# Editing a minibinder against a DUF11 domain-containing protein

The target is a DUF11 domain-containing protein from Erythrobacteraceae, and the binder is a 72-residue miniprotein.

Target sequence: MFDHKFVIASMFAASVAFSTPSFAQTTVELQGDVKVVRIVEEAGKRVETYAEPTQVVPGDRLKFTTSYRNGTSELVENFVITNPLPKAVLLTDAGDFEVSVDGGETFGPLESRTVSLPEGGSRPAMLADVEQVRWTIASIAPGASGQVTYFASVR

Starting binder: MLEFKERDRLYAQQEWDEPGSGISYKILYFINPEGRPSIRVEIYDDGELIPRAERELSPEEFRRLVKAARRR

The predicted pose of the binder on its target:
Amino acid sequence: MFDHKFVIASMFAASVAFSTPSFAQTTVELQGDVKVVRIVEEAGKRVETYAEPTQVVPGDRLKFTTSYRNGTSELVENFVITNPLPKAVLLTDAGDFEVSVDGGETFGPLESRTVSLPEGGSRPAMLADVEQVRWTIASIAPGASGQVTYFASVR
Amino acid sequence: MLEFKERDRLYAQQEWDEPGSGISYKILYFINPEGRPSIRVEIYDDGELIPRAERELSPEEFRRLVKAARRR
């Protein structure tokens, strides 16, 4: 029997370093991370903090981060990152990314997406319909790094 | 950009597992829907795709990498 906290942790490999062949400097290095968002009160103010997701429950908000680094000697242009959402989470926030609600067949702004209804017809897509998110990074200089982020809640 | 199997023309791929872990990856060399040579990296954790990334390659780079990948 899986605990919700272990299901989330097991579905996302947070820190993956590629072991590439010597001359296979053909792509950008990727590293994934997930944190749980906690709101704490400090001096009468609500402050967001980020903790390891060792004990998460339904409704907890998670921050998913994909970090990248251009380890090649060439400028990288139009670098596309696509993250499928783990099945155990729902997207909670809009962001500067495109989405898919159709199994990755198409991507676009959430506002332009529709979901087919079982009885026929369609409805506008909502955050909870999003299955994958996608970023296009215009350029990454040699040796440069960056990150992209989305937020989701545990089902 | 669509999933590889629909609009892309696959020319070569390389696959392998990280020893002693559930992490594996694929490198795919293909022509994208705009007709431009491209490379995609897919990362899997216990057979489940987690992230993927892709970019375009120059024709010379593509030809060289495809030839190398096909000899594996």
């Amino acid at each position: 029997m899986f605990d919700h906290k272990f299901v989330i942790a097991s579905m996302f490999a947070a820190s993956v370093a590629f072991s590439t062949p010597s001359f296979a400097q053909t792509t950008v290095e990727l590293q994934g991370d997930v944190k749980v968002v906690r709101i704490v009160e400090e001096a009468g103010k609500r402050v967001e903090t980020y903790a390891e997701p060792t004990q998460v429950v339904p409704g907890d908000r998670l921050k998913f981060t994909t970090s990248y680094r251009n380890g090649t000697s060439e400028l990288v242009e139009n670098f596309v990152i696509t993250n499928p959402l783990p099945k155990a989470v729902l997207l909670t926030d809009a962001g500067d990314f495109e989405v898919s609600v159709d199994g990755g067949e198409t991507f676009g702004p959430l506002e332009s997406r529709t979901v087919s209804l079982p009885e026929g017809g369609s409805r506008p897509a909502m955050l909870a319909d999003v299955e994958q998110v996608r970023w296009t990074i215009a350029s990454i200089a040699p040796g440069a790094s960056g990150q992209v982020t989305y937020f989701a809640s545990v089902r | 950009m669509l999933e590889f199997k629909e609009r892309d023309r696959l020319y070569a791929q390389q696959e392998w597992d990280e020893p002693g872990s559930g992490i594996s990856y694929k490198i795919l060399y293909f022509i994208n829907p705009e007709g431009r040579p491209s490379i995609r990296v897919e990362i899997y954790d216990d057979g489940e795709l987690i992230p993927r990334a892709e970019r375009e390659l120059s024709p010379e780079e593509f030809r060289r990498l495809v030839k190398a990948a096909r000899r594996r």

The site combines exposed β-strands with neighbouring loops. At the start, the binder's fourth strand pairs with a target strand, with backbone hydrogen bonds from binder Arg52 to target Thr82 and from binder Glu54 to target Val80. Other binder side chains rest against the target's Phe18, Thr26, Thr27 and Leu30.

All structures and changes in binding described here are computed, not measured. Each candidate is built from and compared with the reference, the best design so far.

## 1. p.Arg52Ile

The edit p.Arg52Ile ranks worse than the starting design. Binder Arg52 lies near the like-charged target Arg134, but its side chain also packs against target Thr82 and hydrogen-bonds to target Gln132. Isoleucine cannot make that side-chain bond, which may explain the loss, although the candidate's pose is too uncertain to tell.

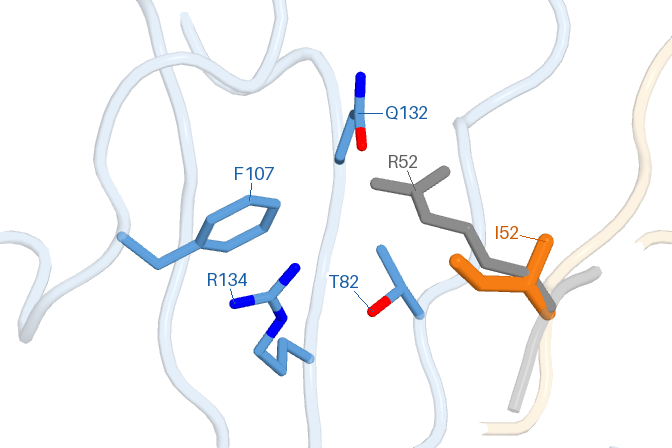
The candidate with p.Arg52Ile is overlaid on the earlier pose, with the old side chain gray, the new one orange and target Thr82, Gln132 and Arg134 blue. Each close-up shows one of several predicted models, with close polar atoms joined by dashes; the text follows the consensus of the predictions, so the two can differ.

## 2. p.Ile39Phe

With p.Ile39Phe, predicted binding is reduced. Ile39, on the binder's third strand, only grazes target Thr26. A rigid aromatic ring may fit poorly beside this polar loop, but no reliable pose is available to check that idea.

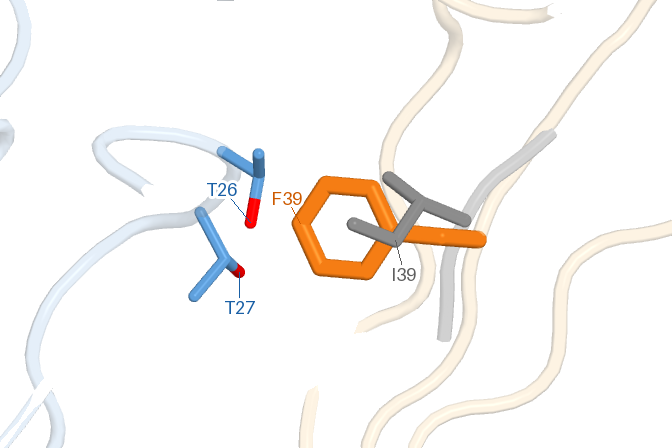
The candidate with p.Ile39Phe is overlaid on the earlier pose, beside target Thr26 and Thr27.

## 3. p.Pro51Ala

The edit p.Pro51Ala brings a large predicted gain and becomes the reference. Pro51, on the binder's pairing strand, makes only glancing contact with target Thr82 and Asn83, whereas Ala51 packs against target Phe18. Binder Leu49 now reaches target Pro84 and binder Ala53 reaches target Leu30, while binder Arg52 gives up its Thr82 packing and its bond to Gln132.

Proline restricts the backbone and lacks an amide hydrogen, so it often suits β-strands poorly. Removing it plausibly lets the whole strand settle against the target.

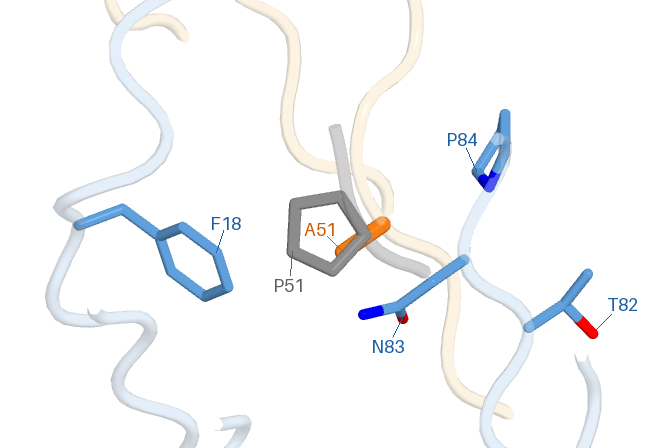
The edit p.Pro51Ala is shown with target Phe18, Thr82, Asn83 and Pro84.

## 4. p.Arg72Gln

The edit p.Arg72Gln is predicted to be neutral and is not kept. Neither arginine nor glutamine at the binder's C-terminus touches the target consistently, so the lost charge has no evident partner.

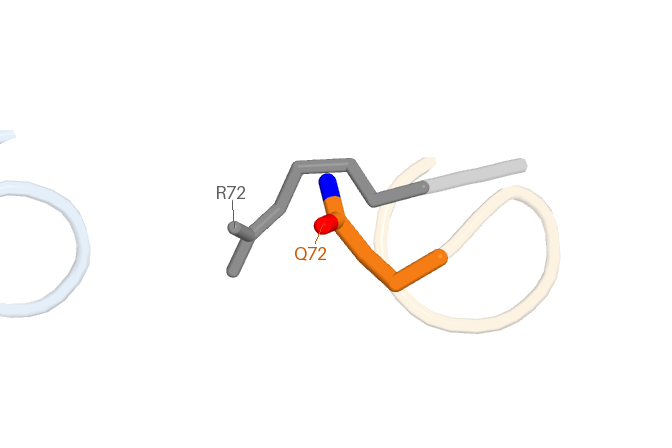
The edit p.Arg72Gln is shown with no target residue near enough to draw.

## 5. p.Ile39Gln

Predicted binding improves with p.Ile39Gln, which is carried forward. In the current reference, binder Ile39 packs against target Thr27. Glutamine instead hydrogen-bonds to the backbone of target Thr26, and binder Arg55 regains a bond to that same residue's backbone. Packing is lost between binder Trp16 and target Pro21, and between binder Arg55 and target Phe79. A long, flexible amide seems to suit the exposed loop backbone better than a hydrocarbon does.

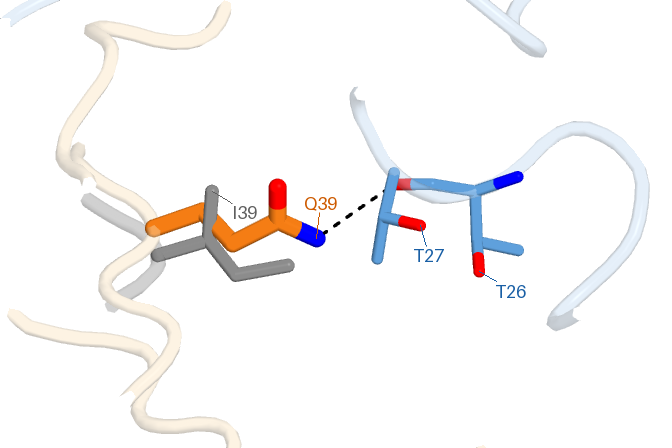
The edit p.Ile39Gln is shown beside target Thr26 and Thr27.

## 6. p.Trp16Ile

The edit p.Trp16Ile is predicted to be tolerated, leaving the reference as it is. On the binder's first strand, isoleucine packs against target Phe23 as tryptophan does, and binder Arg52 recovers its packing on target Thr82. The large indole ring appears dispensable.

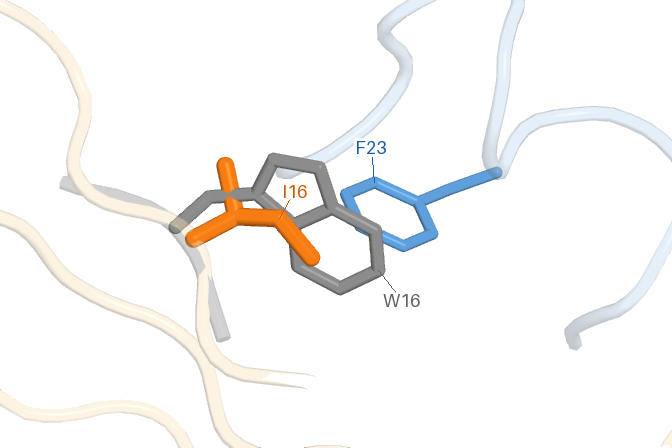
The edit p.Trp16Ile is shown against target Phe23.

## 7. p.Arg52Ile

On the current reference, p.Arg52Ile leaves predicted binding unchanged and is not kept. The backbone bond to target Thr82 survives, and the like-charge pairing with target Arg134 disappears.

The same edit ranks worse in candidate 1, where the binder's arginine still bonds to target Gln132. With that bond already gone, there is probably less to lose. An edit's effect depends on the design that receives it.

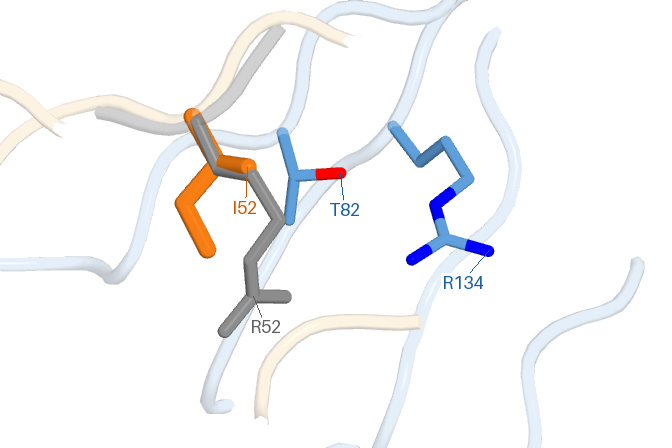
The edit p.Arg52Ile is shown with target Thr82 and Arg134.

## 8. p.Gln14Val + p.Ile43Leu

Together, p.Gln14Val + p.Ile43Leu are predicted to be beneficial, and both enter the reference. Binder position 14 has no lasting target contact before or after. On the third strand, Ile43 packs against target Leu30, while Leu43, which branches farther from the backbone, also reaches target Gln31.

The pose shifts: binder Tyr25 hydrogen-bonds to the backbone of target Leu30, and binder Ile27 and Gln39 pack against target Thr27. Leucine makes the direct contact, but valine favors β-structure and could steady the binder's first strand. Neither edit can be credited alone.

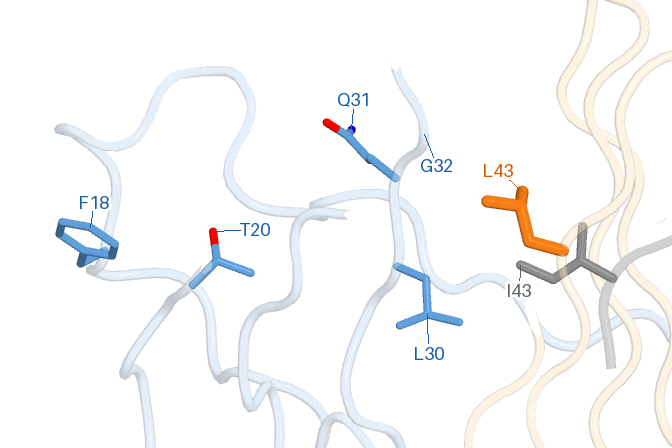
The edit p.Ile43Leu is shown with target residues including Leu30, Gln31 and Gly32.

## 9. p.Gln39Asn + p.Leu49Phe

A large predicted loss follows p.Gln39Asn + p.Leu49Phe. Asparagine, one methylene shorter than glutamine, keeps neither the bond to target Thr26 nor the packing on target Thr27. Binder Phe49 rests on target Pro84 as leucine does. In the shifted pose, binder Val41 also leaves Thr27, and binder Arg55 meets target Phe79. Shorter reach at position 39 is a likely cause, though the bulkier phenylalanine may contribute.

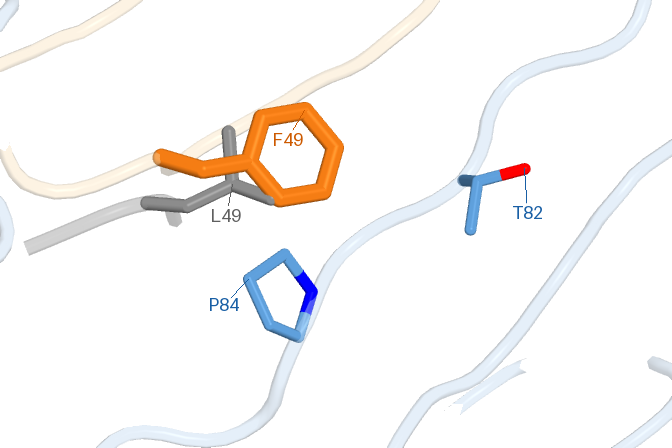
The edit p.Leu49Phe is shown with target Thr82 and Pro84.

## 10. p.Ala53Gly

The candidate with p.Ala53Gly ranks about level with the reference and is not adopted. The methyl group of binder Ala53 sits against target Leu30, Phe79 and Ile81, which glycine only brushes. The pose moves, and binder Tyr25 loses its bond to Leu30. The contacts do not explain why these losses are tolerated.

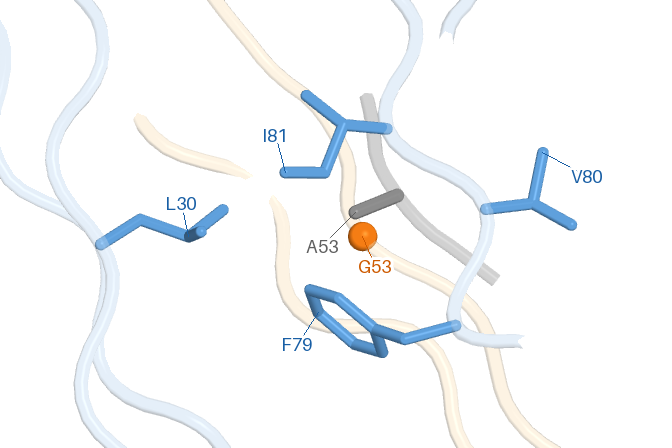
The edit p.Ala53Gly is shown with target Leu30, Phe79, Val80 and Ile81.

## 11. p.Gln39Thr

The edit p.Gln39Thr is predicted to be deleterious. Threonine is polar but short, and keeps neither of glutamine's contacts with target Thr26 and Thr27. As the pose shifts, binder Tyr25 and Arg55 lose their bonds to the target backbone, and binder Val41 leaves Thr27. New packing of binder Arg55 on target Phe79 and binder Arg72 on target Phe23 does not compensate. With position 39 edited alone, this supports the inference that it needs reach as well as polarity.

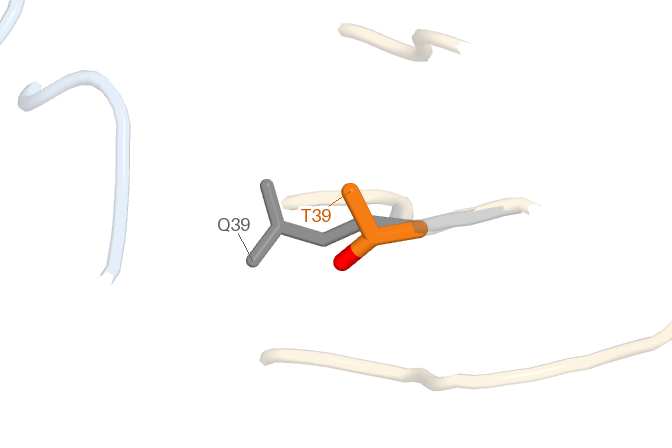
The edit p.Gln39Thr is shown with the old binder overlaid on the new pose and no target residue near enough to draw.

## 12. p.Tyr25Met + p.Val41Leu

The combination p.Tyr25Met + p.Val41Leu ranks worse. Methionine, on the binder's second strand, lacks tyrosine's hydroxyl, loses the bond to the target Leu30 backbone and only skims target Phe18. Binder Leu41 keeps valine's contact with Leu30 but not with target Thr27.

The pose changes, taking binder Leu43 from target Leu30 and Gln31 to target Val16, and bringing binder Arg55 onto target Phe79. Either edit could be responsible. The lost tyrosine bond may not be the whole explanation, since candidate 10 loses it without a predicted penalty.

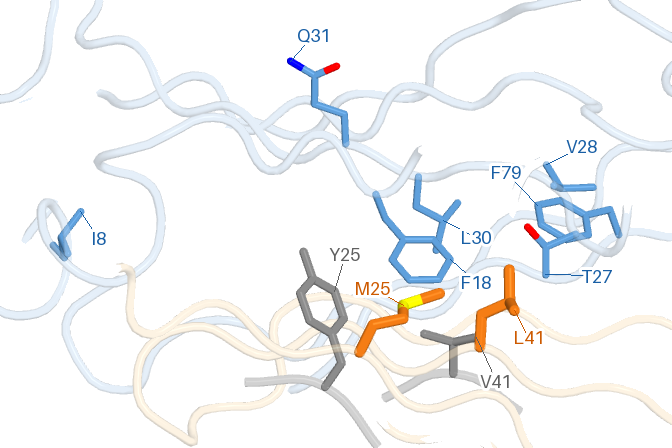
The edits p.Tyr25Met + p.Val41Leu are shown with target residues including Phe18, Thr27, Leu30 and Gln31.

## 13. p.Arg72Gln

Predicted binding is again unchanged by p.Arg72Gln, and the reference stands. As in candidate 4, neither side chain at the binder's terminus holds a target contact.

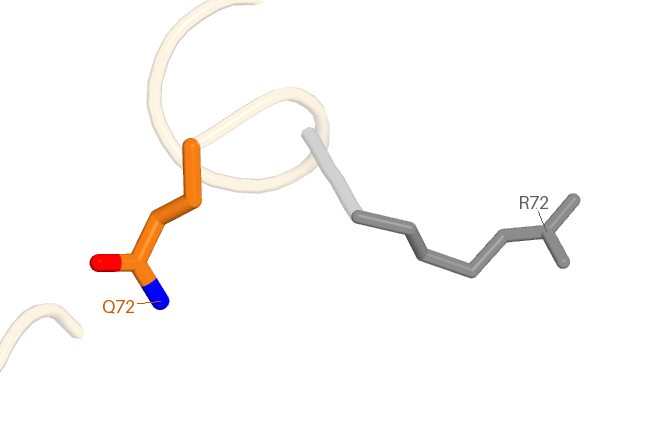
The edit p.Arg72Gln is shown with the old binder overlaid on the new pose and no target residue in drawing range.

## 14. p.Arg72Val

The edit p.Arg72Val is predicted to be neutral and is set aside. The pose shifts, but valine finds no steady partner either. Charged, polar and hydrophobic side chains all rank alike at this binder position.

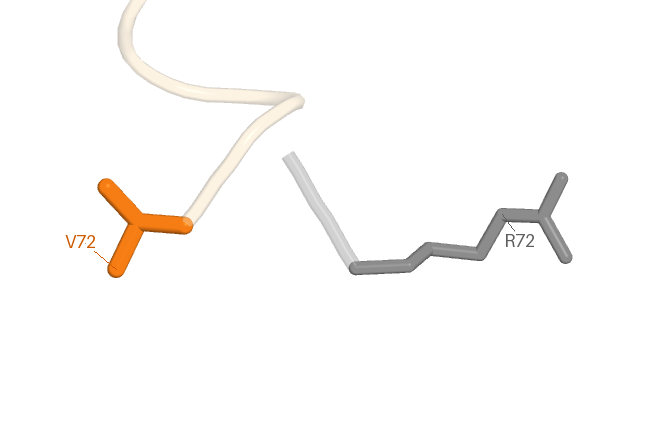
The edit p.Arg72Val is shown with the old binder overlaid on the new pose, without any nearby target residue.

## 15. p.Trp16Ile + p.Glu18Val

With p.Trp16Ile + p.Glu18Val there is no clear predicted gain or loss, so neither is retained. Binder Trp16 has no steady contact in this reference, while Ile16 reaches target Phe23 in a shifted pose. Binder loop position 18 stays unengaged as glutamate or valine. The added contact seems to be worth little.

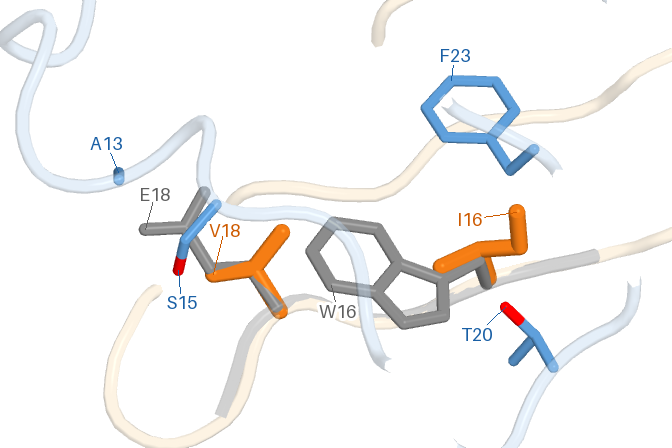
The edits p.Trp16Ile + p.Glu18Val are shown with the old binder overlaid on the new pose, near target Ala13, Ser15, Thr20 and Phe23.

## 16. p.Glu18Val

On its own, p.Glu18Val is predicted to be tolerated, and the reference remains. Binder position 18 again has no steady partner with either side chain. Binder Val14 picks up packing on target Phe23, without apparent benefit.

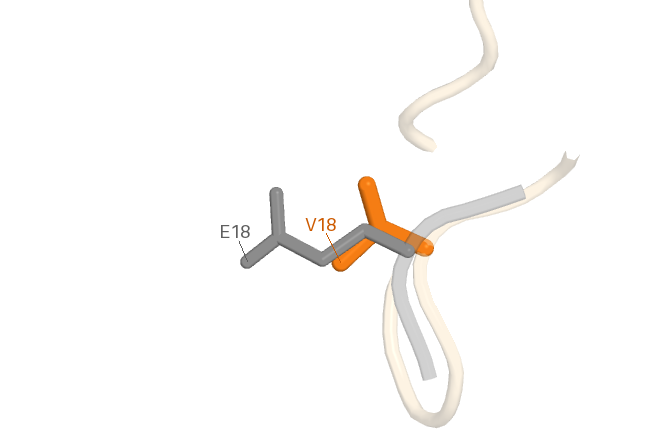
The edit p.Glu18Val is shown with no target residue close enough to draw.

## 17. p.Trp16Tyr

The edit p.Trp16Tyr ranks about the same as the reference and is not kept. Binder Tyr16 packs against target Phe23, where tryptophan has no lasting contact. As with isoleucine, touching Phe23 appears to add little.

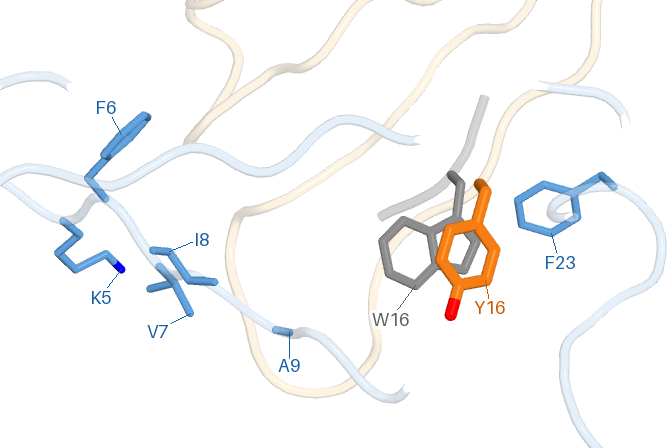
The edit p.Trp16Tyr is shown with target Phe23 and the stretch from Lys5 to Ala9.

## The final design and what the target favors

The best design is candidate 8, which carries p.Gln14Val + p.Ile39Gln + p.Ile43Leu + p.Pro51Ala. It ranks far better than the start, and its interface is predicted with confidence.

Final binder: MLEFKERDRLYAQVEWDEPGSGISYKILYFINPEGRPSQRVELYDDGELIARAERELSPEEFRRLVKAARRR

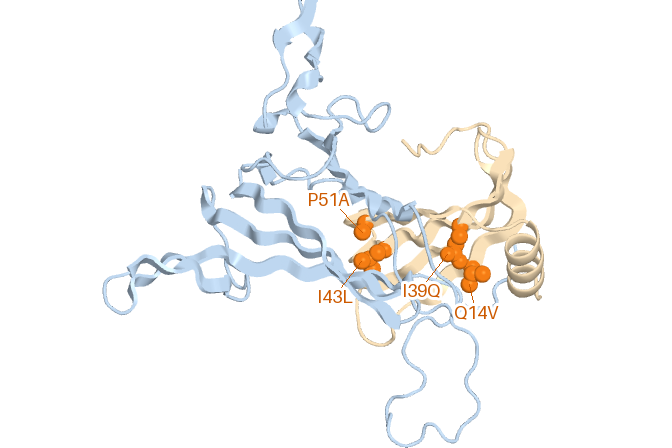
The final complex is shown with the target pale blue, the binder pale orange and the side chains that differ from the start as orange spheres.

The predictions favor a binder strand that pairs with target Val80 and Thr82 through the backbone of binder positions 54 and 52, with alanine rather than proline at position 51. Beside it, modest hydrophobic side chains cover the target: binder Val41, Leu43 and Ala53 gather around target Leu30, and binder Leu49 rests on target Pro84. Position 53 also tolerates glycine, and position 52 accepts isoleucine once its bond to target Gln132 is gone.

At the target's Thr26–Thr27 loop, the predictions favor long polar side chains that reach the backbone, as binder Gln39 and Arg55 do, with binder Ile27 and Leu65 packing alongside. Binder Tyr25 adds a bond to the target Leu30 backbone. Short or aromatic side chains at position 39 are best avoided, as are the combinations p.Gln39Asn + p.Leu49Phe and p.Tyr25Met + p.Val41Leu. The edits tried at binder positions 16, 18 and 72, including those that add contact with target Phe23, offer no predicted advantage.